The target is a helix-turn-helix transcriptional regulator from Oceanospirillales, or possibly one domain of it.

Target sequence: MNEPTNVQIINDNAGQPAFAVVPYSEWLKLSAHASDEALIPHEVVEIMVNKNVSLLSAWRRFKKLTQAEMGQRLNTTQAAVAQLEAVGNTPHEATLHRWANALNVSVDALRED

Starting nanobody, numbered sequentially along the chain: QVQLQESGGGLVQAGGSLRLSCAASGSIFDEYQMGWYRQAPGKQRELVAAIVGRGLKYYANSVKGRFTISRDNAANTVYLQMNSLKPEDTAVYYCNVRVKGEGGDIVNYWGQGTQVTVSS

In silico complex, binder last:
């Protein structure tokens, strides 16, 4: 694992850490790793691959929810959940925010790109 | 429909590198997974790496950090760069493409495979 070896901390007026200064090459490594692994666990991607399902479906399965249970959280039907999470579907942003809230994840973790 | 042709296999010493290519011909309309599987003698075929959705990449734990999957959409080709090869990577490597069929079914296309042999 890459660990920063030359990180400078800059505190705010209350003495709390406000900024970290890292070498640019270390920042590039941290940014590349954080964008994928911090947002979307490898197990979620594994579900997508092994089950041939969308990112939304993979997250629901990772959280161990049925489509009916997800429907209850979203105040909709199981059939609507199935349609929204179908492979190739592109849900509207408002729908992604509702799913993010129901799954307790960042909306960015539900975007496929 | 879709025909897949692998290339780039061969014999290499441990620690070496190979780059596998899989060229797709025919009509690929709505693929959502492209990937590489491998099968060693006496073992079950296992997933090595895949590109899913709109570009999420998957790697088996045994190859993570050593293998890189990529695709060239203009050439209809998927690649597997294999670095730091080990004797346990010896297997037949198969290209796989999954597309959504007309009835919503998943259709799998497989290549014929390419042999990778890593000597100690």
């Amino acid at each position: 694992m890459n660990e920063p070896t030359n990180v400078q901390i800059i505190n705010d007026n209350a003495g709390q850490p406000a900024f970290a200064v890292v070498p640019y090459s270390e920042w590039l490594k941290l940014s590349a790793h954080a964008s994928d692994e911090a947002l979307i666990p490898h197990e979620v991607v594994e579900i997508m691959v092994n089950k041939n399902v969308s990112l939304l479906s993979a997250w629901r399965r990772f959280k161990k929810l049925t489509q009916a249970e997800m429907g209850q959280r979203l105040n909709t039907t199981q059939a609507a959940v199935a349609q929204l999470e179908a492979v190739g579907n592109t849900p509207h942003e408002a729908t992604l925010h509702r799913w993010a809230n129901a799954l307790n994840v960042s909306v960015d973790a539900l975007r496929e790109d | 429909q879709v025909q897949l042709q692998e290339s780039g296999g061969g014999l290499v010493q441990a620690g070496g590198s190979l780059r596998l290519s899989c060229a797709a011909s025919g009509s690929i309309f709505d693929e959502y997974q492209m990937g590489w599987y491998r099968q060693a003698p006496g073992k079950q075929r296992e997933l090595v790496a895949a590109i899913v959705g709109r570009g999420l990449k998957y790697y088996a734990n045994s190859v993570k950090g050593r293998f890189t999957i990529s695709r060239d959409n203009a050439a209809n080709t998927v690649y597997l760069q294999m670095n730091s090869l080990k004797p346990e990577d010896t297997a037949v490597y198969y290209c796989n493409v999954r597309v959504k069929g007309e009835g919503g079914d998943i259709v799998n296309y497989w290549g014929q495979g390419t042999q990778v042999t890593v000597s100690s």

All structures here were computed, and the effect of each swap was inferred from those predictions rather than measured.

The first variant changed the nanobody's Tyr32 to His in CDR1 and Val52 to Phe in CDR2, and was predicted to bind worse. Tyr32 had rested against the target's Val87, and Val52 against its Met48 and Val49. Histidine offers less hydrophobic surface and phenylalanine may have crowded its site, but the variant could not be placed reliably.

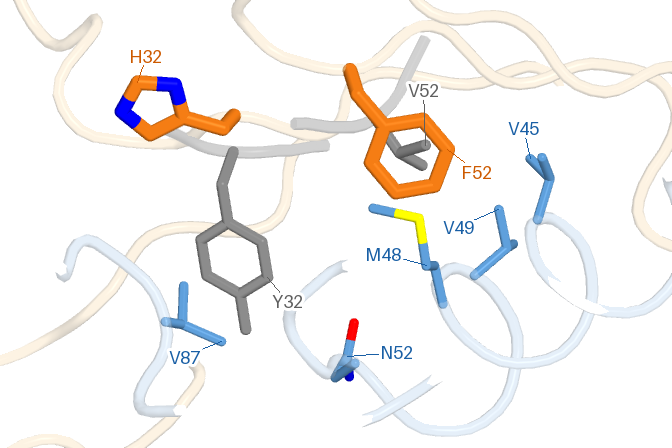
Tyr32 to His and Val52 to Phe near the target's Met48, Val49 and Val87, with old side chains gray, new ones orange and target residues blue. Throughout, dashed lines are the polar contacts of just the one model drawn; the text follows the consensus of the predictions, so the two can differ.

With Gly53 to Glu and Leu56 to Met, both in CDR2, the nanobody ranked far lower. Gly53 had grazed the target's Glu112, while Leu56 lay against its Ile40 and Met48. No dependable complex emerged, though one acid beside another could have been repulsive.

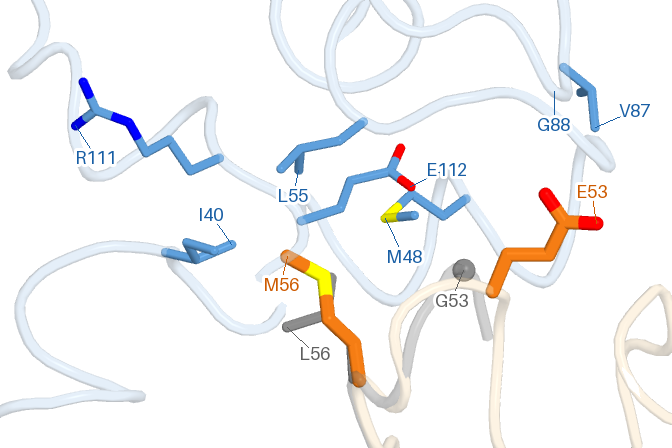
Gly53 to Glu and Leu56 to Met near the target's Ile40, Met48 and Glu112.

Gly53 to Pro, paired with Arg98 to Lys in CDR3, was predicted to bind better and became the parent sequence, the design on which further swaps were made. Proline reached the target's Met48 and Glu112, adding nonpolar surface and perhaps stiffening the loop. Lys98 still touched the target's Asn52 but gave up arginine's hydrogen bonds to that residue and to the Val49 backbone. Elsewhere, the nanobody's Tyr32 gained a hydrogen bond to the backbone of target Val53, and its Arg54 met target Ile40. Neither swap could be credited alone.

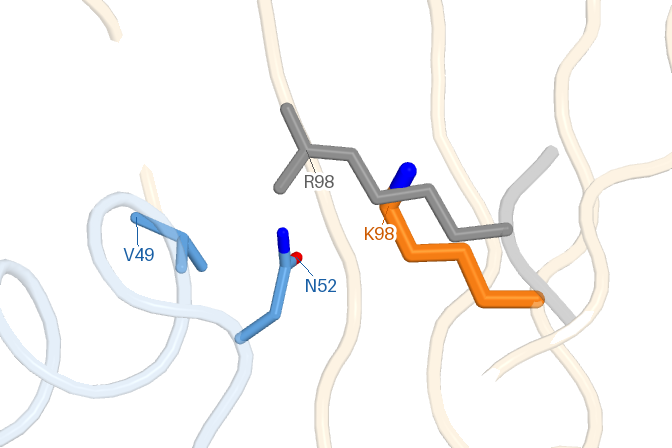
Arg98 to Lys beside the target's Val49 and Asn52.

A variant carrying Gln33 to Leu in CDR1 and Tyr58 to His in CDR2 ranked far below the parent sequence. Leucine turned a glancing contact with the target's Val49 into a closer one. Histidine, however, left tyrosine's site on target Glu46 and Val49 and hydrogen-bonded to the backbone of Asp36 and Ile40. The whole nanobody shifted, and its Arg54 lost hold of target Ile40 and Arg111. The new bonds apparently did not repay that displacement.

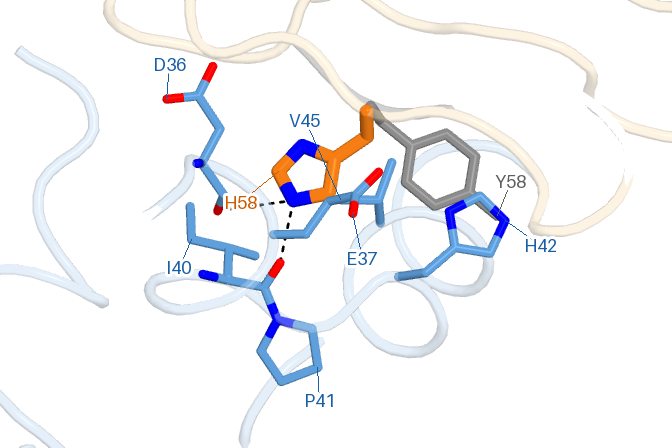
Tyr58 to His near the target's Asp36, Ile40 and Val45, with the parent laid onto the variant's pose.

Three CDR2 swaps, Val52 to Arg, Arg54 to Gly and Leu56 to Asp, gave much worse predicted binding. In the parent sequence, Arg54 had lain against the target's Ile40 and Glu112, hydrogen-bonded to the backbone of Asp108 and Arg111, and paired its own backbone with that of Glu112. Glycine removed that side chain, while the other swaps put charges where the target's Met48, Ile40 and Val45 had met nonpolar partners. Any of these might explain the lack of a convincing pose.

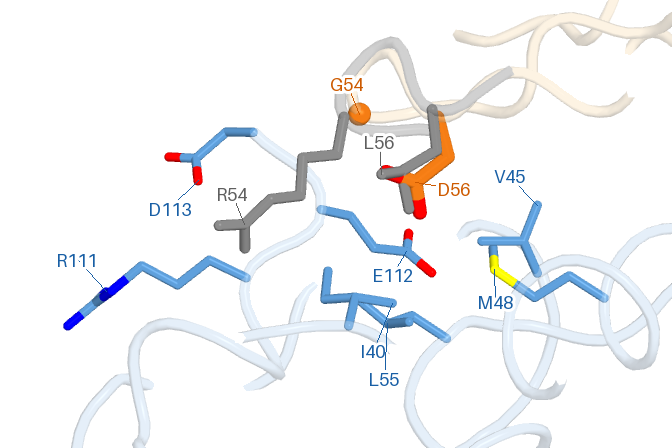
Arg54 to Gly and Leu56 to Asp near the target's Ile40, Val45, Arg111 and Glu112.

Arg54 to Gly, this time with Ile106 to His in CDR3, also ranked far lower. Besides the loss of the arginine, a more polar ring replaced isoleucine's hydrophobic contact with the target's Val87. The variant's placement remained uncertain, and so did each swap's share of the loss.

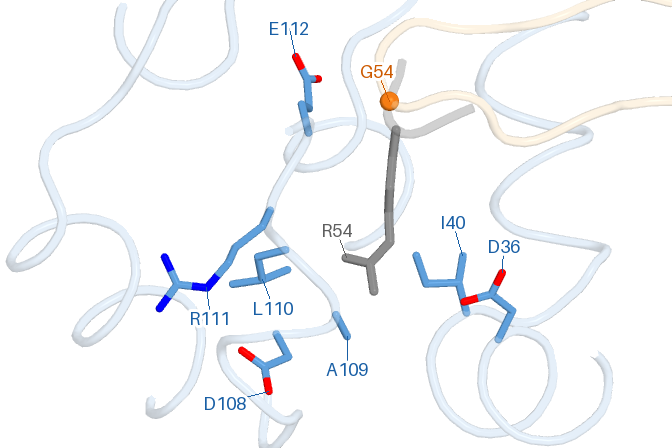
Arg54 to Gly near the target's Ile40, Asp108, Arg111 and Glu112.

The combination of Tyr58 to Met and, in CDR3, Lys100 to Arg was predicted to bind far worse. Tyr58 had covered the target's Glu46 and Val49, and Lys100 had touched its Gly88. A flexible methionine may be a poor substitute for a flat ring, but no trustworthy complex was available to check this.

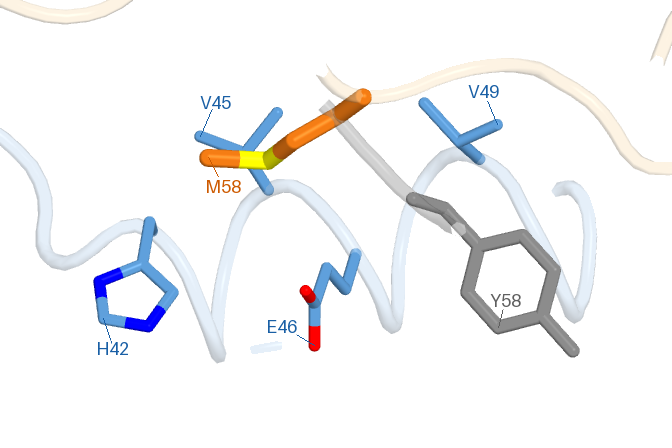
Tyr58 to Met beside the target's His42, Val45, Glu46 and Val49.

Swapping Arg54 to Asn and Tyr58 to Gly dropped the nanobody far down the ranking. No clear pose was found. Asparagine was probably too short to reproduce arginine's bonds to the target backbone, and glycine left nothing to cover the target's Glu46 and Val49.

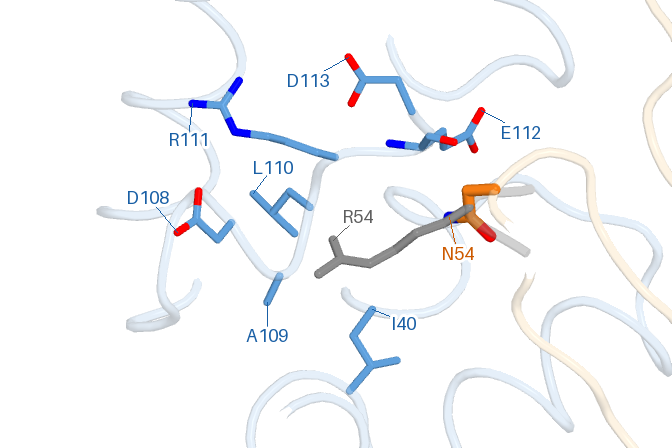
Arg54 to Asn near the target's Ile40, Asp108, Arg111 and Glu112.

Tyr32 to Phe, together with Lys57 to Thr in CDR2, ranked higher, and both swaps entered the parent sequence. Without the hydroxyl, the ring lost its hydrogen bond to the backbone of target Val53, but it stayed on Val87 and met Asn52. Thr57, like the lysine before it, only brushed the target's Val45. The nanobody's Ala50 gained contact with target Val49, and its Lys100 settled against Val87 as Ile106 withdrew. Nonpolar fit may have mattered more here than the lost bond.

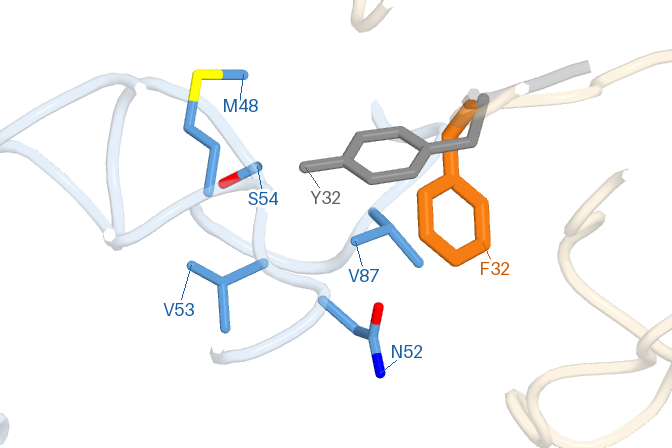
Tyr32 to Phe among the target's Asn52, Val53 and Val87.

When Phe32 to Tyr was combined with Tyr58 to Phe, predicted binding became far worse. Tyr32 hydrogen-bonded to the target's Asn52 and stayed on Val87, while Phe58 kept tyrosine's contacts with target Glu46 and Val49. The nanobody's Ala50 and Lys98 lost touch with target Val49 and Asn52, respectively. These modest changes did not readily explain so large a drop.

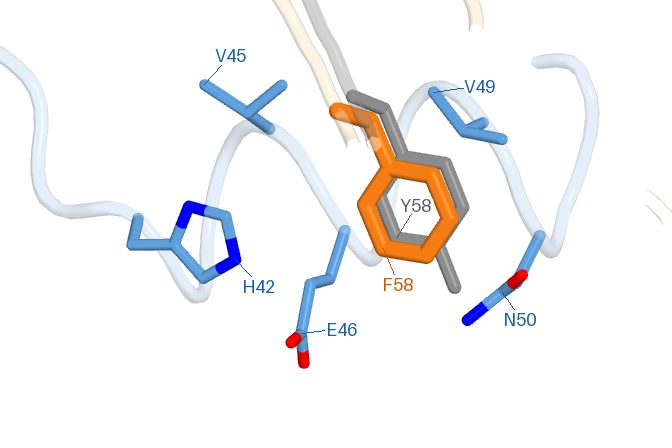
Tyr58 to Phe beside the target's Glu46 and Val49.

The CDR3 pair Lys98 to Gln and Lys100 to Leu ranked much lower. Lys98 had leaned on the target's Asn52, and Lys100 had touched Val87 and hydrogen-bonded to its backbone. Removing two positive charges may have weakened attraction to this acidic target, although the pose was too uncertain to reveal a cause.

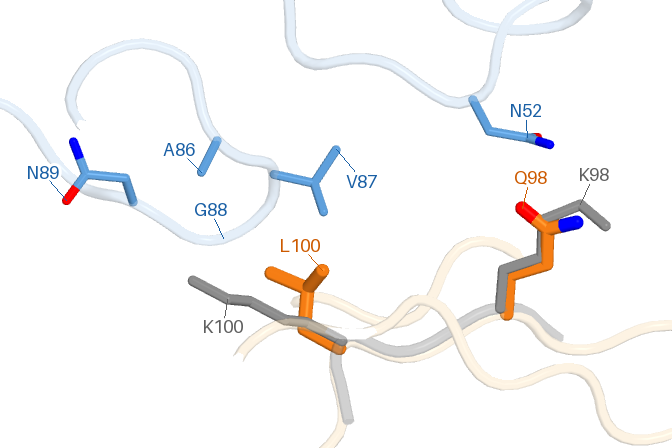
Lys98 to Gln and Lys100 to Leu near the target's Asn52, Val87 and Gly88.

Arg54 to Thr with Lys98 to Ser was likewise predicted to bind far worse. In this parent sequence Arg54 also formed a salt bridge with the target's Asp36, which a short, neutral threonine could not supply. Serine offered less reach toward the target's Asn52, and the variant found no well-defined position.

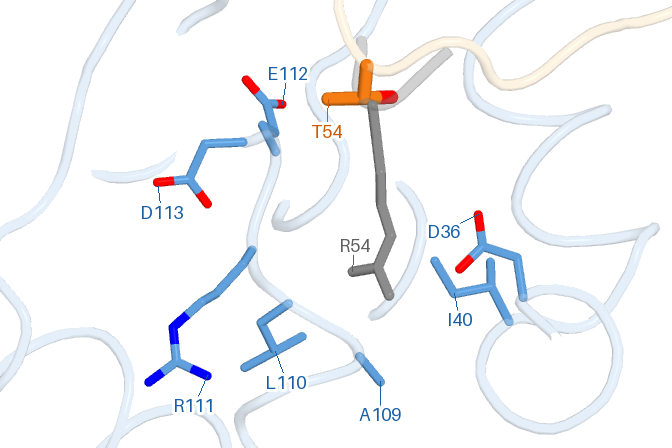
Arg54 to Thr near the target's Asp36, Ile40, Arg111 and Glu112.

Phe32 to Met and Tyr58 to His together ranked lower. Methionine kept the contact with the target's Val87 but not with Asn52. Histidine this time stayed on target Glu46 and Val49 and added a hydrogen bond to His42. However, the nanobody's Pro53 left target Met48 and its Arg54 lost the backbone pairing with Glu112, suggesting that CDR2 sat less snugly.

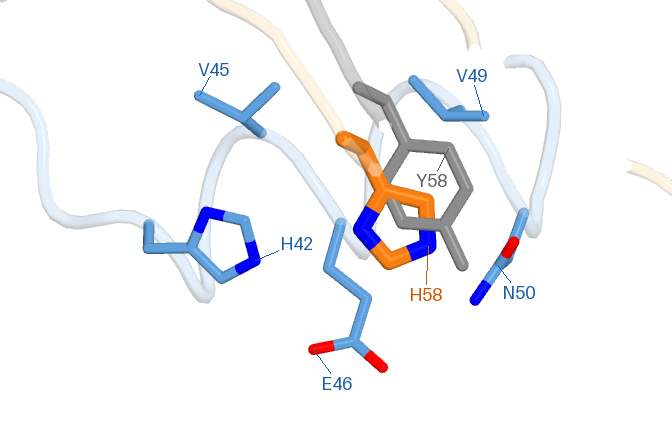
Tyr58 to His beside the target's His42, Glu46 and Val49.

Better binding was predicted for Gln33 to Lys with Gly55 to Asn in CDR2, and this variant became the parent sequence. Glutamine had only skimmed the target. The longer lysine lay along the target's Val49 and hydrogen-bonded to its backbone and to Asn52, recovering the kinds of bond that Arg98 had made at the start. The nanobody's Val52 gained contact with target Val49 as its framework Leu47 lost it. Position 55 made no lasting contact before or after, so lysine was the likelier contributor, though it was not tested alone.

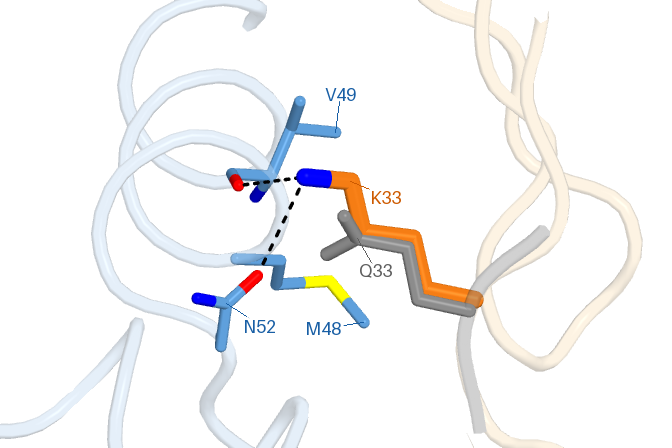
Gln33 to Lys beside the target's Met48, Val49 and Asn52.

Lys33 to Ser with Lys100 to Phe ranked far lower. Serine fell short of the target, giving up the bonds to Val49 and Asn52. Phenylalanine lay against the target's Val87 and Gly88 but could not keep lysine's bond to the Val87 backbone. The added nonpolar contact apparently did not make up for these losses.

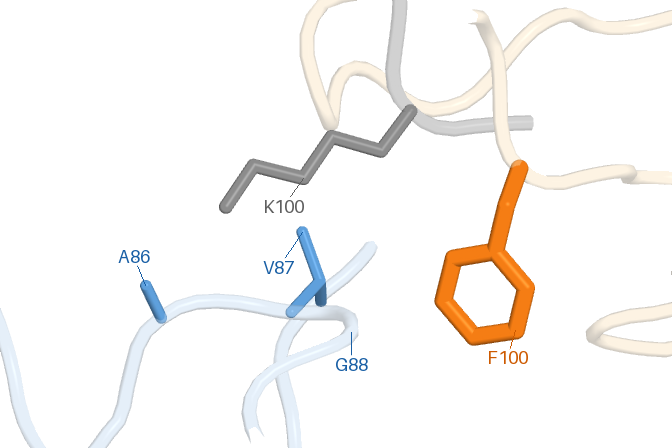
Lys100 to Phe beside the target's Ala86, Val87 and Gly88.

A variant with Pro53 to Ala, Arg54 to Lys and Ile106 to Phe was predicted to bind much worse. Alanine kept the contact with the target's Glu112 but lost Met48, while Phe106 gained contacts with target Asn52 and Val87. The nanobody shifted, and Lys54 merely grazed the target's Asp113, retaining none of arginine's network. Positive charge alone thus seemed insufficient at position 54, perhaps because arginine's guanidinium group can donate hydrogen bonds over a broader span.

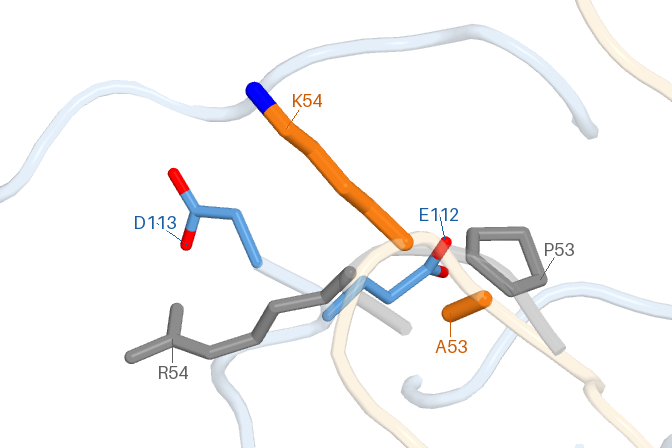
Pro53 to Ala and Arg54 to Lys near the target's Glu112 and Asp113, with the parent laid onto the variant's pose.

Met34 to Leu in CDR1, Lys100 to Val and Ile106 to Phe ranked higher as a set and were carried forward. Position 34 had no sustained target contact in either form. Valine stayed against the target's Val87 without lysine's backbone bond, so that bond was not indispensable. Phe106 covered target Asn52 and Val87, where isoleucine had only brushed Asn52, and the nanobody's Phe32 gained contact with target Val53. A fuller hydrophobic cluster around Val87 plausibly explained the gain.

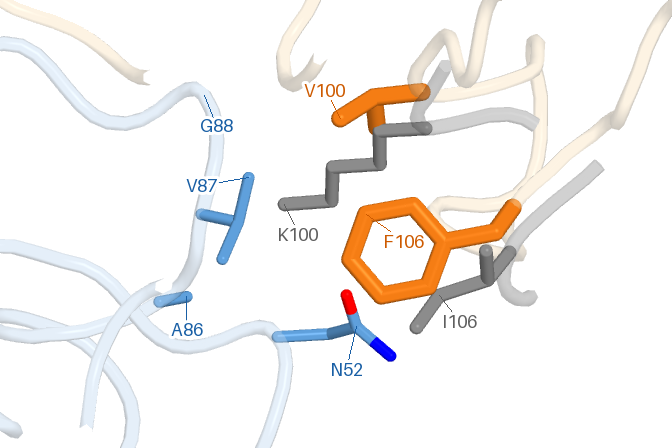
Lys100 to Val and Ile106 to Phe around the target's Asn52 and Val87.

With Val52 to Ala and Phe106 to Tyr, the nanobody fell far below the parent sequence in rank. Alanine scarcely reached the target's Met48 and Val49, which valine had covered. Tyr106 kept phenylalanine's contacts, but the nanobody's Phe32 came away from target Asn52, Val53 and Val87. Either the gap at position 52 or the added hydroxyl might have unsettled the fit.

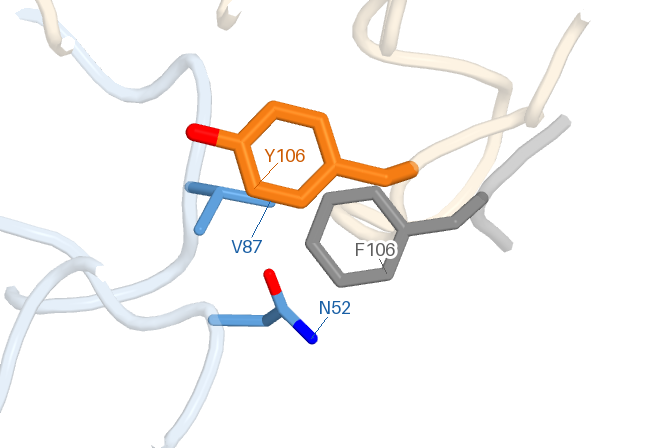
Phe106 to Tyr beside the target's Asn52 and Val87.

The best design overall was therefore the variant that introduced Leu34, Val100 and Phe106, having inherited Phe32, Lys33, Pro53, Asn55, Thr57 and Lys98. It ranked far above the starting nanobody, and its interface was modelled with confidence.

Its sequence: QVQLQESGGGLVQAGGSLRLSCAASGSIFDEFKLGWYRQAPGKQRELVAAIVPRNLTYYANSVKGRFTISRDNAANTVYLQMNSLKPEDTAVYYCNVKVVGEGGDFVNYWGQGTQVTVSS

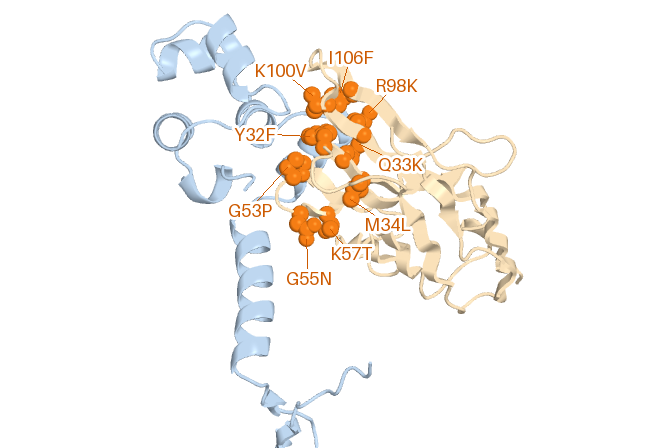
The final complex, with the target pale blue, the nanobody pale orange and the side chains that differ from the start as orange spheres.

Although the swaps always came in groups, the predictions favored a consistent arrangement. The target's helical patch of Val45, Met48 and Val49, with Ile40 beside it, was best covered by compact nonpolar side chains: the nanobody's Ala50, Val52, Pro53 and Leu56. Tyr58 added a ring over target Glu46 and Val49, and framework Lys64 hydrogen-bonded to target His42. On one flank, the nanobody's Arg54 linked the target's Asp36 to the backbone of Asp108, Arg111 and Glu112. On the other, the target's Asn52 and Val49 backbone suited the long hydrogen-bond donor Lys33, with Lys98 alongside, while target Val87 suited a hydrophobic cluster of Phe32, Val100 and Phe106.

The predictions argued against replacing the nanobody's Arg54 or Tyr58, even with close relatives, since every variant that did so ranked lower. They also disfavored variants that enlarged or shrank Val52, put acids at positions 53 or 56, shortened Lys33, or added hydroxyls to Phe32 or Phe106. An extra hydrogen bond was no guarantee of a higher rank, and the favored designs added close contact while leaving the CDR2 anchors in place.